# Nanobody substitutions against a bacterial histone acetyltransferase

How can one small protein cover a surface that is oily in some places and positively charged in others? This site on a histone acetyltransferase from Gammaproteobacteria combines aromatic and aliphatic side chains with lysines, arginines and exposed loop backbone. A binder has to bury the nonpolar parts without leaving charges or hydrogen-bonding groups stranded.

Target sequence: MDIRFKSIDIGTHFFECVAFRRDAYFCSFGTDVGFENSIIGYEALLRQNTLEKGWYYFHIWHKSQLIGQLEFRSFSRSVGTGYVQLIYLIPEYRGLGLGTKLQELIRTQLRDAGCSKAMLCVSRANETALRHYKRSGWEYLFPNPKGKNMDFYQIDL

Starting nanobody, 123 residues: QVQLVESGGGLAKPGGSLRLSCVATGTLSSNYAGGWYRQAPGKDRELVAEIIRGEPPNYADSVKGRFTISRDDAKNAVYLQMSDLKSEDTAVYYCNIINAPNREHYAFALEYWGQGTRVTVSS

This is the structural model for those sequences.
């Protein structure tokens, strides 16, 4: 399956960015309670960060269909370690082995930016994502002190 | 929306002091987390200090005993008091705020980053 990664065109596709984050939020927590507060200022943040080195915002395309979104950065609280904020595919494109392609893009971009590791934060309740990350080589690191039931995971690049 | 304005950077001599301020415009939840990071030329950003409501502040080893982080919720502000400055403290300092109205869903809270304020420590 041929997929393409393109920088997010915020002017054209911001509505889809919100929709994708809403579904990712629901997948992680089983509710959309609190979602509207979680995206206050999101458009301005995206516009600001796309002008800054080290921030990566991609849409994922299959032919003419927008199927997913990636958000990550080449810095974090740890030296030499990038941070993956969002890995999202729409439901009909899940379970098709695309997760490996998405992670390889992220790893390549972060490695090219000089990172040796990447981190992400995931809810303990998101068993599907946890199984996928563990199969992909992500390892538990420690709990996120800023979030309840959230853990950091790390991978060598 | 939330925007961060950093100030207080500048030139200092070794042993000197500076106070960095980060003021957020917009509404923050009482459960926000604040932090200061720094990036020296050619290096990655690194954590300097962070503060979470109800927990002791956390500091990088290199600044423990010299730097103090604090927050003023009435002003939506996070401060970094820097004392006993050294040349190795030279960097652009970035404020980070995570507005997390529900800690159970923290992973989706937006991280806000300031544009940076430069600190130069030279003799």
């Amino acid at each position: 399956m041929d997929i393409r990664f393109k920088s997010i065109d915020i002017g054209t596709h911001f509505f889809e960015c919100v929709a994708f984050r809403r579904d990712a939020y629901f997948c992680s927590f089983g509710t959309d309670v609190g979602f509207e507060n979680s995206i206050i200022g999101y458009e301005a943040l995206l516009r600001q960060n796309t002008l800054e080195k080290g921030w990566y915002y991609f849409h994922i395309w299959h032919k003419s269909q927008l199927i997913g979104q990636l958000e990550f950065r080449s810095f974090s609280r740890s030296v030499g370690t990038g941070y993956v904020q969002l890995i999202y595919l729409i439901p009909e494109y899940r379970g098709l082995g695309l997760g490996t392609k998405l992670q390889e893009l992220i790893r390549t971009q972060l490695r090219d930016a000089g990172c040796s590791k990447a981190m992400l934060c995931v809810s303990r309740a998101n068993e599907t994502a946890l199984r996928h990350y563990k199969r992909s080589g992500w390892e538990y690191l420690f709990p996120n002190p800023k979030g309840k039931n959230m853990d950091f995971y790390q991978i060598d690049l | 929306q939330v925007q961060l304005v950093e100030s207080g950077g500048g030139l200092a001599k070794p042993g000197g002091s500076l106070r960095l301020s980060c003021v957020a415009t917009g509404t923050l939840s009482s459960n926000y987390a604040g932090g200061w990071y720094r990036q020296a030329p050619g290096k990655d950003r690194e954590l300097v200090a962070e503060i979470i409501r109800g927990e002791p502040p956390n500091y990088a080893d290199s600044v423990k005993g010299r730097f103090t982080i604090s927050r003023d919720d009435a002003k939506n502000a996070v401060y970094l008091q820097m004392s006993d400055l050294k040349s190795e403290d030279t960097a652009v300092y970035y404020c980070n705020i995570i507005n997390a109205p529900n800690r159970e869903h923290y992973a989706f809270a937006l991280e806000y980053w300031g544009q940076g304020t430069r600190v130069t420590v030279s003799s």

Every structure here is a prediction, and every verdict on binding comes from scoring the modelled interface, not from measurement. Residues are numbered sequentially along each chain, without an antibody numbering scheme.

In the starting model, the binder's third complementarity-determining loop, CDR3, reaches from the target's helices to its P145–K148 loop. CDR2 also meets that loop, while the framework lies against target F75 and R77. Each variant is made from the running best and compared with it, beginning with the starting design.

## F108->L

Problem: Binder F108, in CDR3, becomes a smaller, nonaromatic leucine. How does the design fare?

Solution: The substitution is favored by the calculation, and the variant becomes the running best. F108 lies against the target's helical residues A24, Y25, S28 and F29, and its backbone hydrogen-bonds to target R21. Leucine keeps that bond and the A24 and Y25 contacts but gives up the other two.

Elsewhere, binder R103 gains packing with target K148, binder G114 gains a backbone hydrogen bond to target Q48, and binder Y37 shifts from target R77 to F75. Binder Y112 loses target L45. The smaller side chain may let the whole binder settle more comfortably.

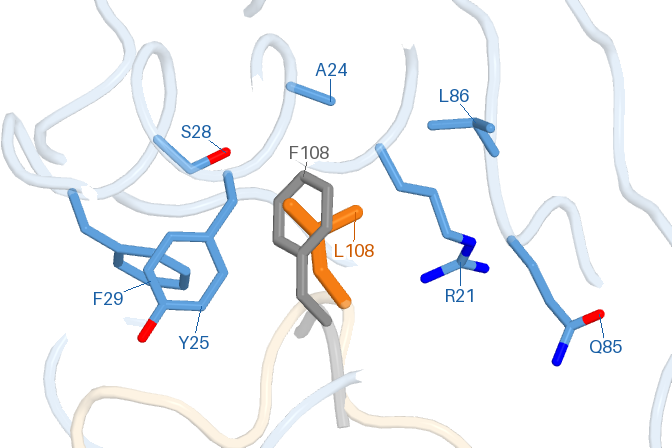
F108->L near target R21, A24, Y25, S28 and F29, with the old side chain gray, the new one orange and target residues blue. Only one of the repeated predictions is pictured each time, with dashes for its possible hydrogen bonds; the discussion ignores those that don't recur across predictions.

## R103->I

Problem: What happens when binder R103, in CDR3, becomes isoleucine?

Solution: The variant ranks far worse and is discarded. R103 hydrogen-bonds to the backbone of target P145, rests against G147 and K148, and pairs backbone to backbone with K148. With isoleucine, the binder cannot be placed reliably. A short, branched hydrocarbon has no side-chain donor for a backbone carbonyl, which probably loosens the hold on this loop.

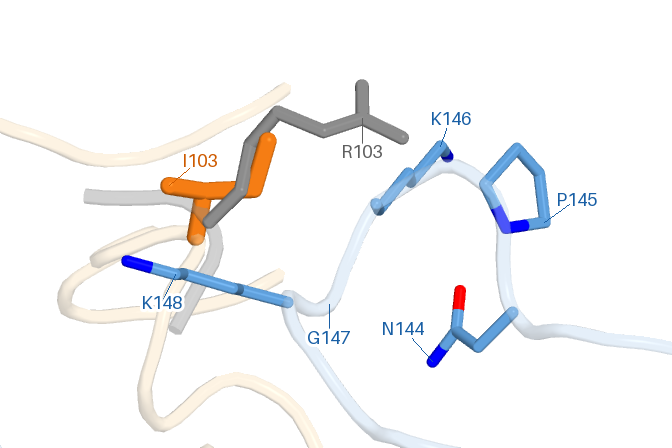
R103->I beside the target loop from N144 to K148.

## R103->T and L110->H

Problem: Two binder CDR3 residues change together, R103 to threonine and L110 to histidine. What is the effect?

Solution: The pair is predicted to be strongly deleterious and is dropped. No dependable binding arrangement emerges. Threonine is probably too short to reproduce arginine's bond to target P145, while histidine brings a polar ring to where leucine meets target I39 and Y42. Either could be responsible.

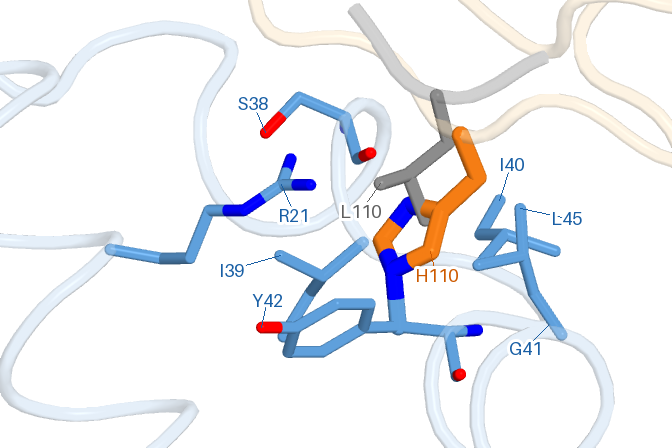
L110->H near target S38, I39, Y42 and L45.

## E55->D and L108->F

Problem: Binder E55, in CDR2, shortens to aspartate, and L108 returns to phenylalanine. How does this compare with the running best?

Solution: It is far inferior by the score, with an uncertain placement, and is not kept. The reversion undoes a favored substitution, but this sequence differs from the starting design only by D55, and that design does form a modelled interface. Aspartate is therefore implicated, at least alongside F108. Since E55 only grazes target P145, the contacts do not explain so large an effect.

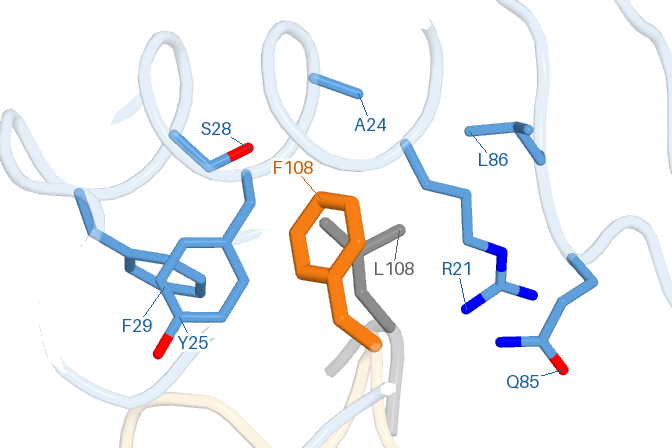
L108->F near target R21, A24, Y25, S28 and F29.

## E50->W

Problem: What follows when binder E50, in CDR2, becomes tryptophan?

Solution: The substitution is predicted to weaken binding, so E50 stays. Glutamate forms salt bridges with both target R77 and K146, whereas tryptophan merely leans on K146. Among several smaller shifts, binder I52 loses target P145 and binder Y37 loses target F75. A large neutral ring seems a poor replacement for a carboxylate between two positive charges.

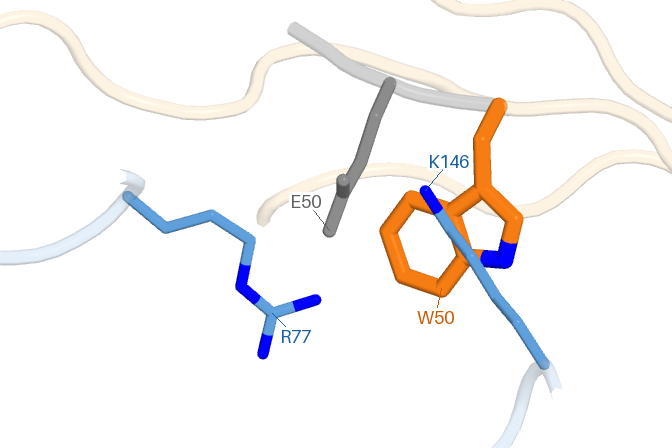
E50->W with target R77 and K146.

## H105->Q and E111->P

Problem: In the binder's CDR3, H105 becomes glutamine and E111 becomes proline. How is the pair judged?

Solution: The calculation strongly disfavors it, and the running best stands. H105 hydrogen-bonds to target Y25 and contacts Y25 and F29, while E111 forms a salt bridge with target R73. The variant has no trustworthy docked position. Proline removes the charge and restricts the backbone, making it a plausible cause, but this variant cannot separate the two substitutions.

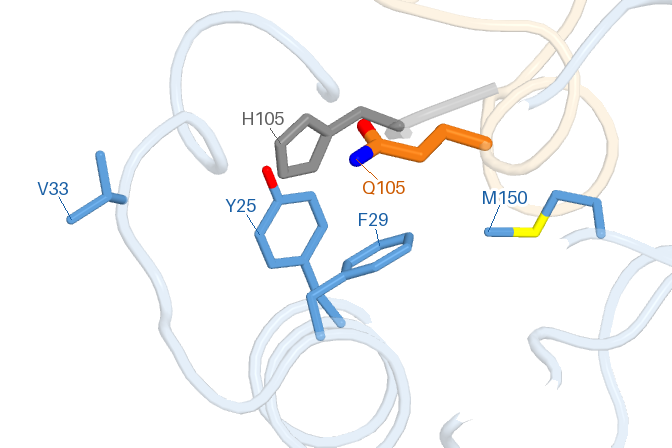
H105->Q near target Y25, F29, V33 and M150, with the variant laid onto the earlier design's pose.

## E55->F

Problem: Binder E55, in CDR2, now becomes phenylalanine. What is the result?

Solution: The variant is superior by the score and becomes the running best, carrying F55 and L108 forward. Where glutamate only brushes target P145, phenylalanine sits against it. Aromatic rings pair well with proline's nonpolar ring, a surface that neither glutamate nor aspartate is suited to cover. That gain apparently outweighs losing the backbone bond from binder G114 to target Q48.

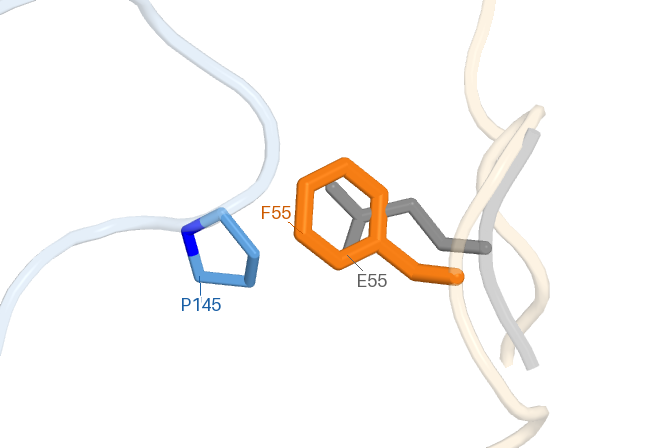
E55->F beside target P145.

## I98->L and A107->N

Problem: What comes of changing binder I98 to leucine and A107 to asparagine, both in CDR3?

Solution: The variant is predicted to weaken binding greatly and is set aside. Position 98 has only a glancing contact with target K146 before and after. A107 touches target C121 and M150 and makes a backbone hydrogen bond to target Q85. Asparagine keeps the first two contacts and adds target F29 but loses the bond. A larger polar group may fit poorly in these nonpolar surroundings, although an effect of L98 cannot be excluded.

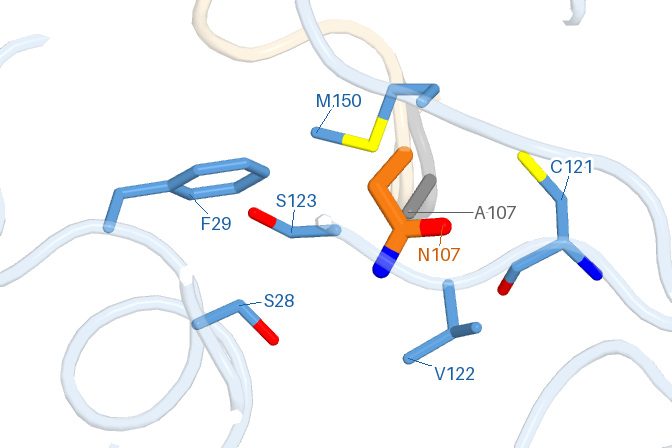
A107->N near target S28, F29, C121 and M150.

## A33->D

Problem: Binder A33, in CDR1, acquires a negative charge as aspartate. How does it rank?

Solution: It ranks worse, and alanine is retained. A33 sits against target K146, but aspartate hardly reaches that lysine and forms no salt bridge. Binder R103 gains contact with K146, while binder A107 loses its bond to target Q85. The carboxylate probably pays for being partly shielded from water without finding a well-placed partner.

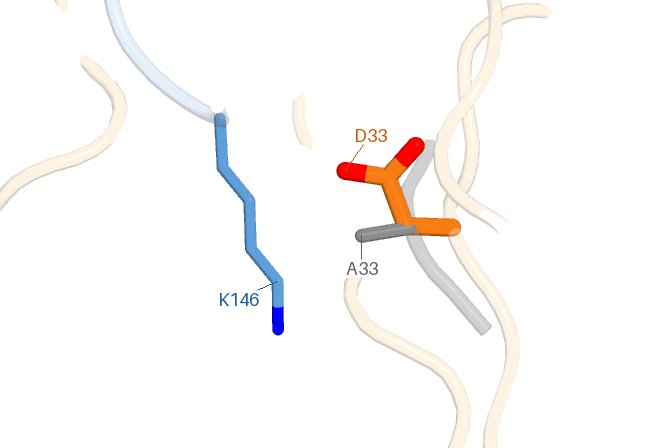
A33->D beside target K146.

## E104->S

Problem: What does serine do in place of binder E104, in CDR3?

Solution: The substitution is predicted to be deleterious and is not adopted. E104 lies along target K148 and forms a salt bridge with it. Serine only skims target F29, K148 and M150. Binder A107 also loses target Q85 and C121, though binder Y112 gains target I40. Glutamate's length and charge both seem useful here.

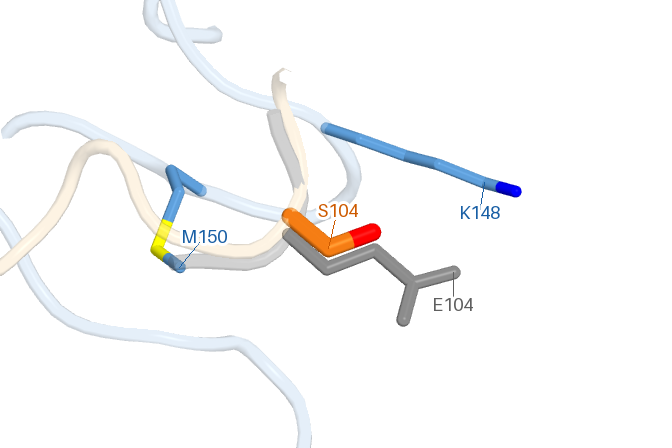
E104->S near target K148 and M150.

## N58->Y and L110->S

Problem: Binder N58, in CDR2, becomes tyrosine, and L110, in CDR3, becomes serine. What is the verdict?

Solution: The variant ranks far worse, cannot be docked with confidence and is dropped. N58 has only marginal contact with target R77, whereas L110 nestles against target S38, I39 and Y42. A small polar serine would leave that helical patch poorly covered, but the bulky tyrosine could also contribute.

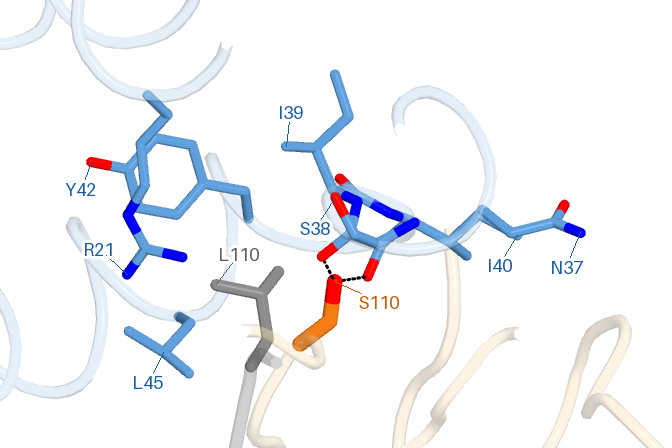
L110->S near target S38, I39, Y42 and L45.

## Y106->T

Problem: How does the design respond when binder Y106, in CDR3, becomes threonine?

Solution: The calculation disfavors the substitution, so tyrosine stays. Both residues contact target K146 and G147, and binder I98 even gains packing with K146. The contacts alone do not account for the decline, though a broad ring may cover this loop more fully than threonine can.

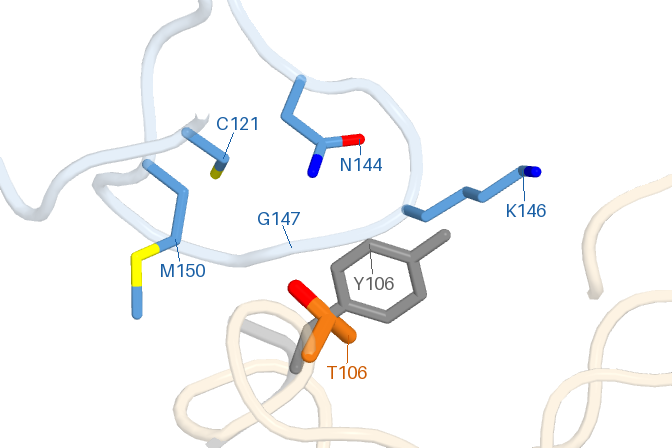
Y106->T near target N144, K146, G147 and M150.

## E104->A and Y106->V

Problem: Binder E104 becomes alanine while Y106 becomes valine. What do these two CDR3 substitutions do together?

Solution: The variant is inferior by the score, leaving the running best unchanged. Alanine, like serine, gives up the salt bridge to target K148. Valine, like threonine, still meets target K146 and G147, and binder I98 again closes on K146. The result fits a preference for charge at 104 and bulk at 106, without showing how much each contributes.

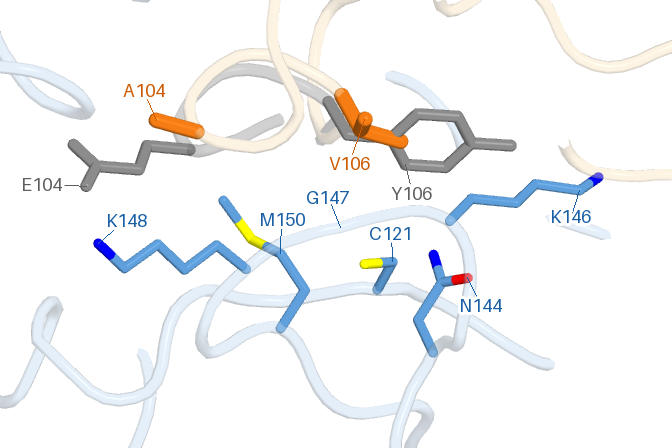
Y106->V and E104->A near target K146, G147, K148 and M150.

## L110->A

Problem: What happens when binder L110, in CDR3, is trimmed to alanine?

Solution: The substitution is predicted to be severely deleterious, and leucine is kept. The contacts with target S38, I39 and Y42 give way to a model with no reliable placement. This single change shows that L110 matters to the prediction in its own right. Together with the histidine and serine variants, it suggests a need for both size and nonpolar character.

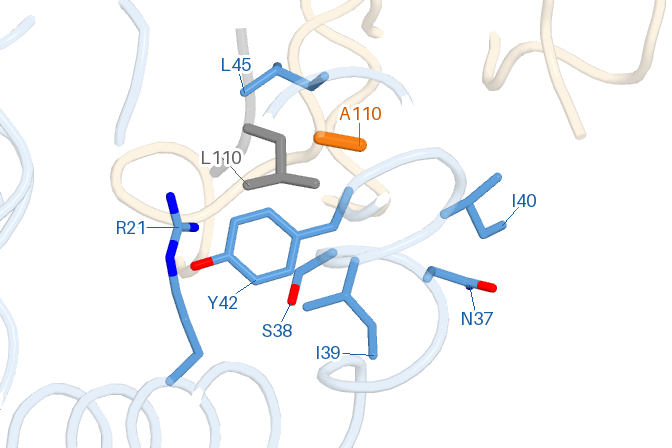
L110->A near target S38, I39, Y42 and L45.

## Y32->R and H105->Q

Problem: Binder Y32, in CDR1, becomes arginine, and H105, in CDR3, becomes glutamine. How does this variant compare?

Solution: It is predicted to strengthen binding, and both substitutions enter the running best. Y32 has no consistent target contact, and arginine only grazes target K146. Glutamine trades histidine's hydrogen bond to target Y25 and contact with F29 for light touches on Y25, V33 and G34. Binder I98 gains packing with K146, while binder A107 loses target Q85 and C121 and binder L108 loses a contact with F29.

These contacts do not explain the gain, and neither substitution can take sole credit. Q105 is tolerated here, which points toward P111 as the difficulty in the earlier pair. The Q85 bond also appears dispensable, so its loss is an incomplete explanation for earlier declines.

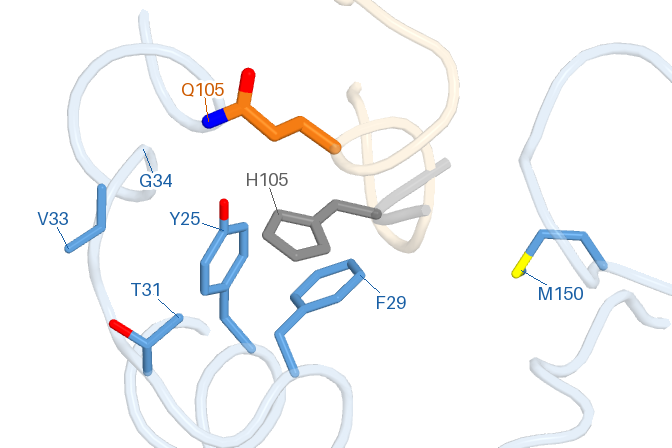
H105->Q near target Y25, F29, V33 and G34.

## The resulting design

The best design overall carries Y32->R, E55->F, H105->Q and F108->L. It ranks far better than the start, and its interface is predicted with confidence.

Final sequence: QVQLVESGGGLAKPGGSLRLSCVATGTLSSNRAGGWYRQAPGKDRELVAEIIRGFPPNYADSVKGRFTISRDDAKNAVYLQMSDLKSEDTAVYYCNIINAPNREQYALALEYWGQGTRVTVSS

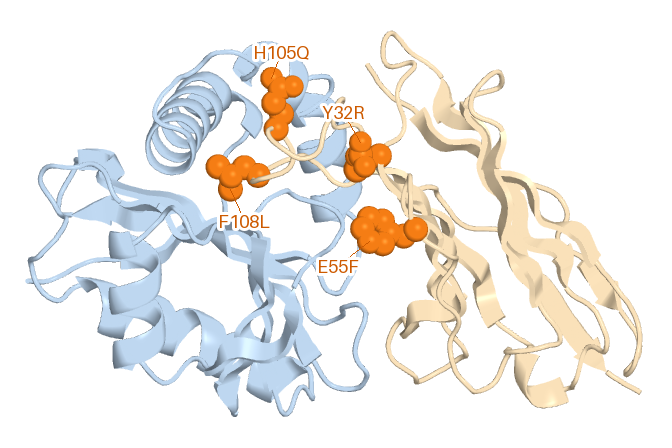
The whole final complex, with the target pale blue, the binder pale orange and side chains that differ from the start as orange spheres.

## What this target wants from a binder

On the target's helices, the predictions favor leucine at binder 110, against I39, Y42 and L45, and leucine over phenylalanine at binder 108, against A24 and Y25. Along the target's P145–K148 loop, they favor arginine at binder 103 to bond with the backbone, and aromatic rings at 55 and 106.

They also favor acidic side chains that reach their partners: binder E50 with target R77 and K146, and binder E104 with target K148. Binder E111 pairs with target R73, though it is never changed alone. Framework residues Y37, R45, L47 and W113 complete the modelled interface around target W55, F75 and R77, but their preferences are untested.

The calculations argue against shrinking binder 110 or 106, shortening R103, removing those salt bridges, or placing aspartate at 33 or 55. Paired substitutions give weaker grounds for avoiding asparagine at 107 and proline at 111. Across this site, the predictions favor charges positioned to form a bond and nonpolar side chains sized to the patch they cover.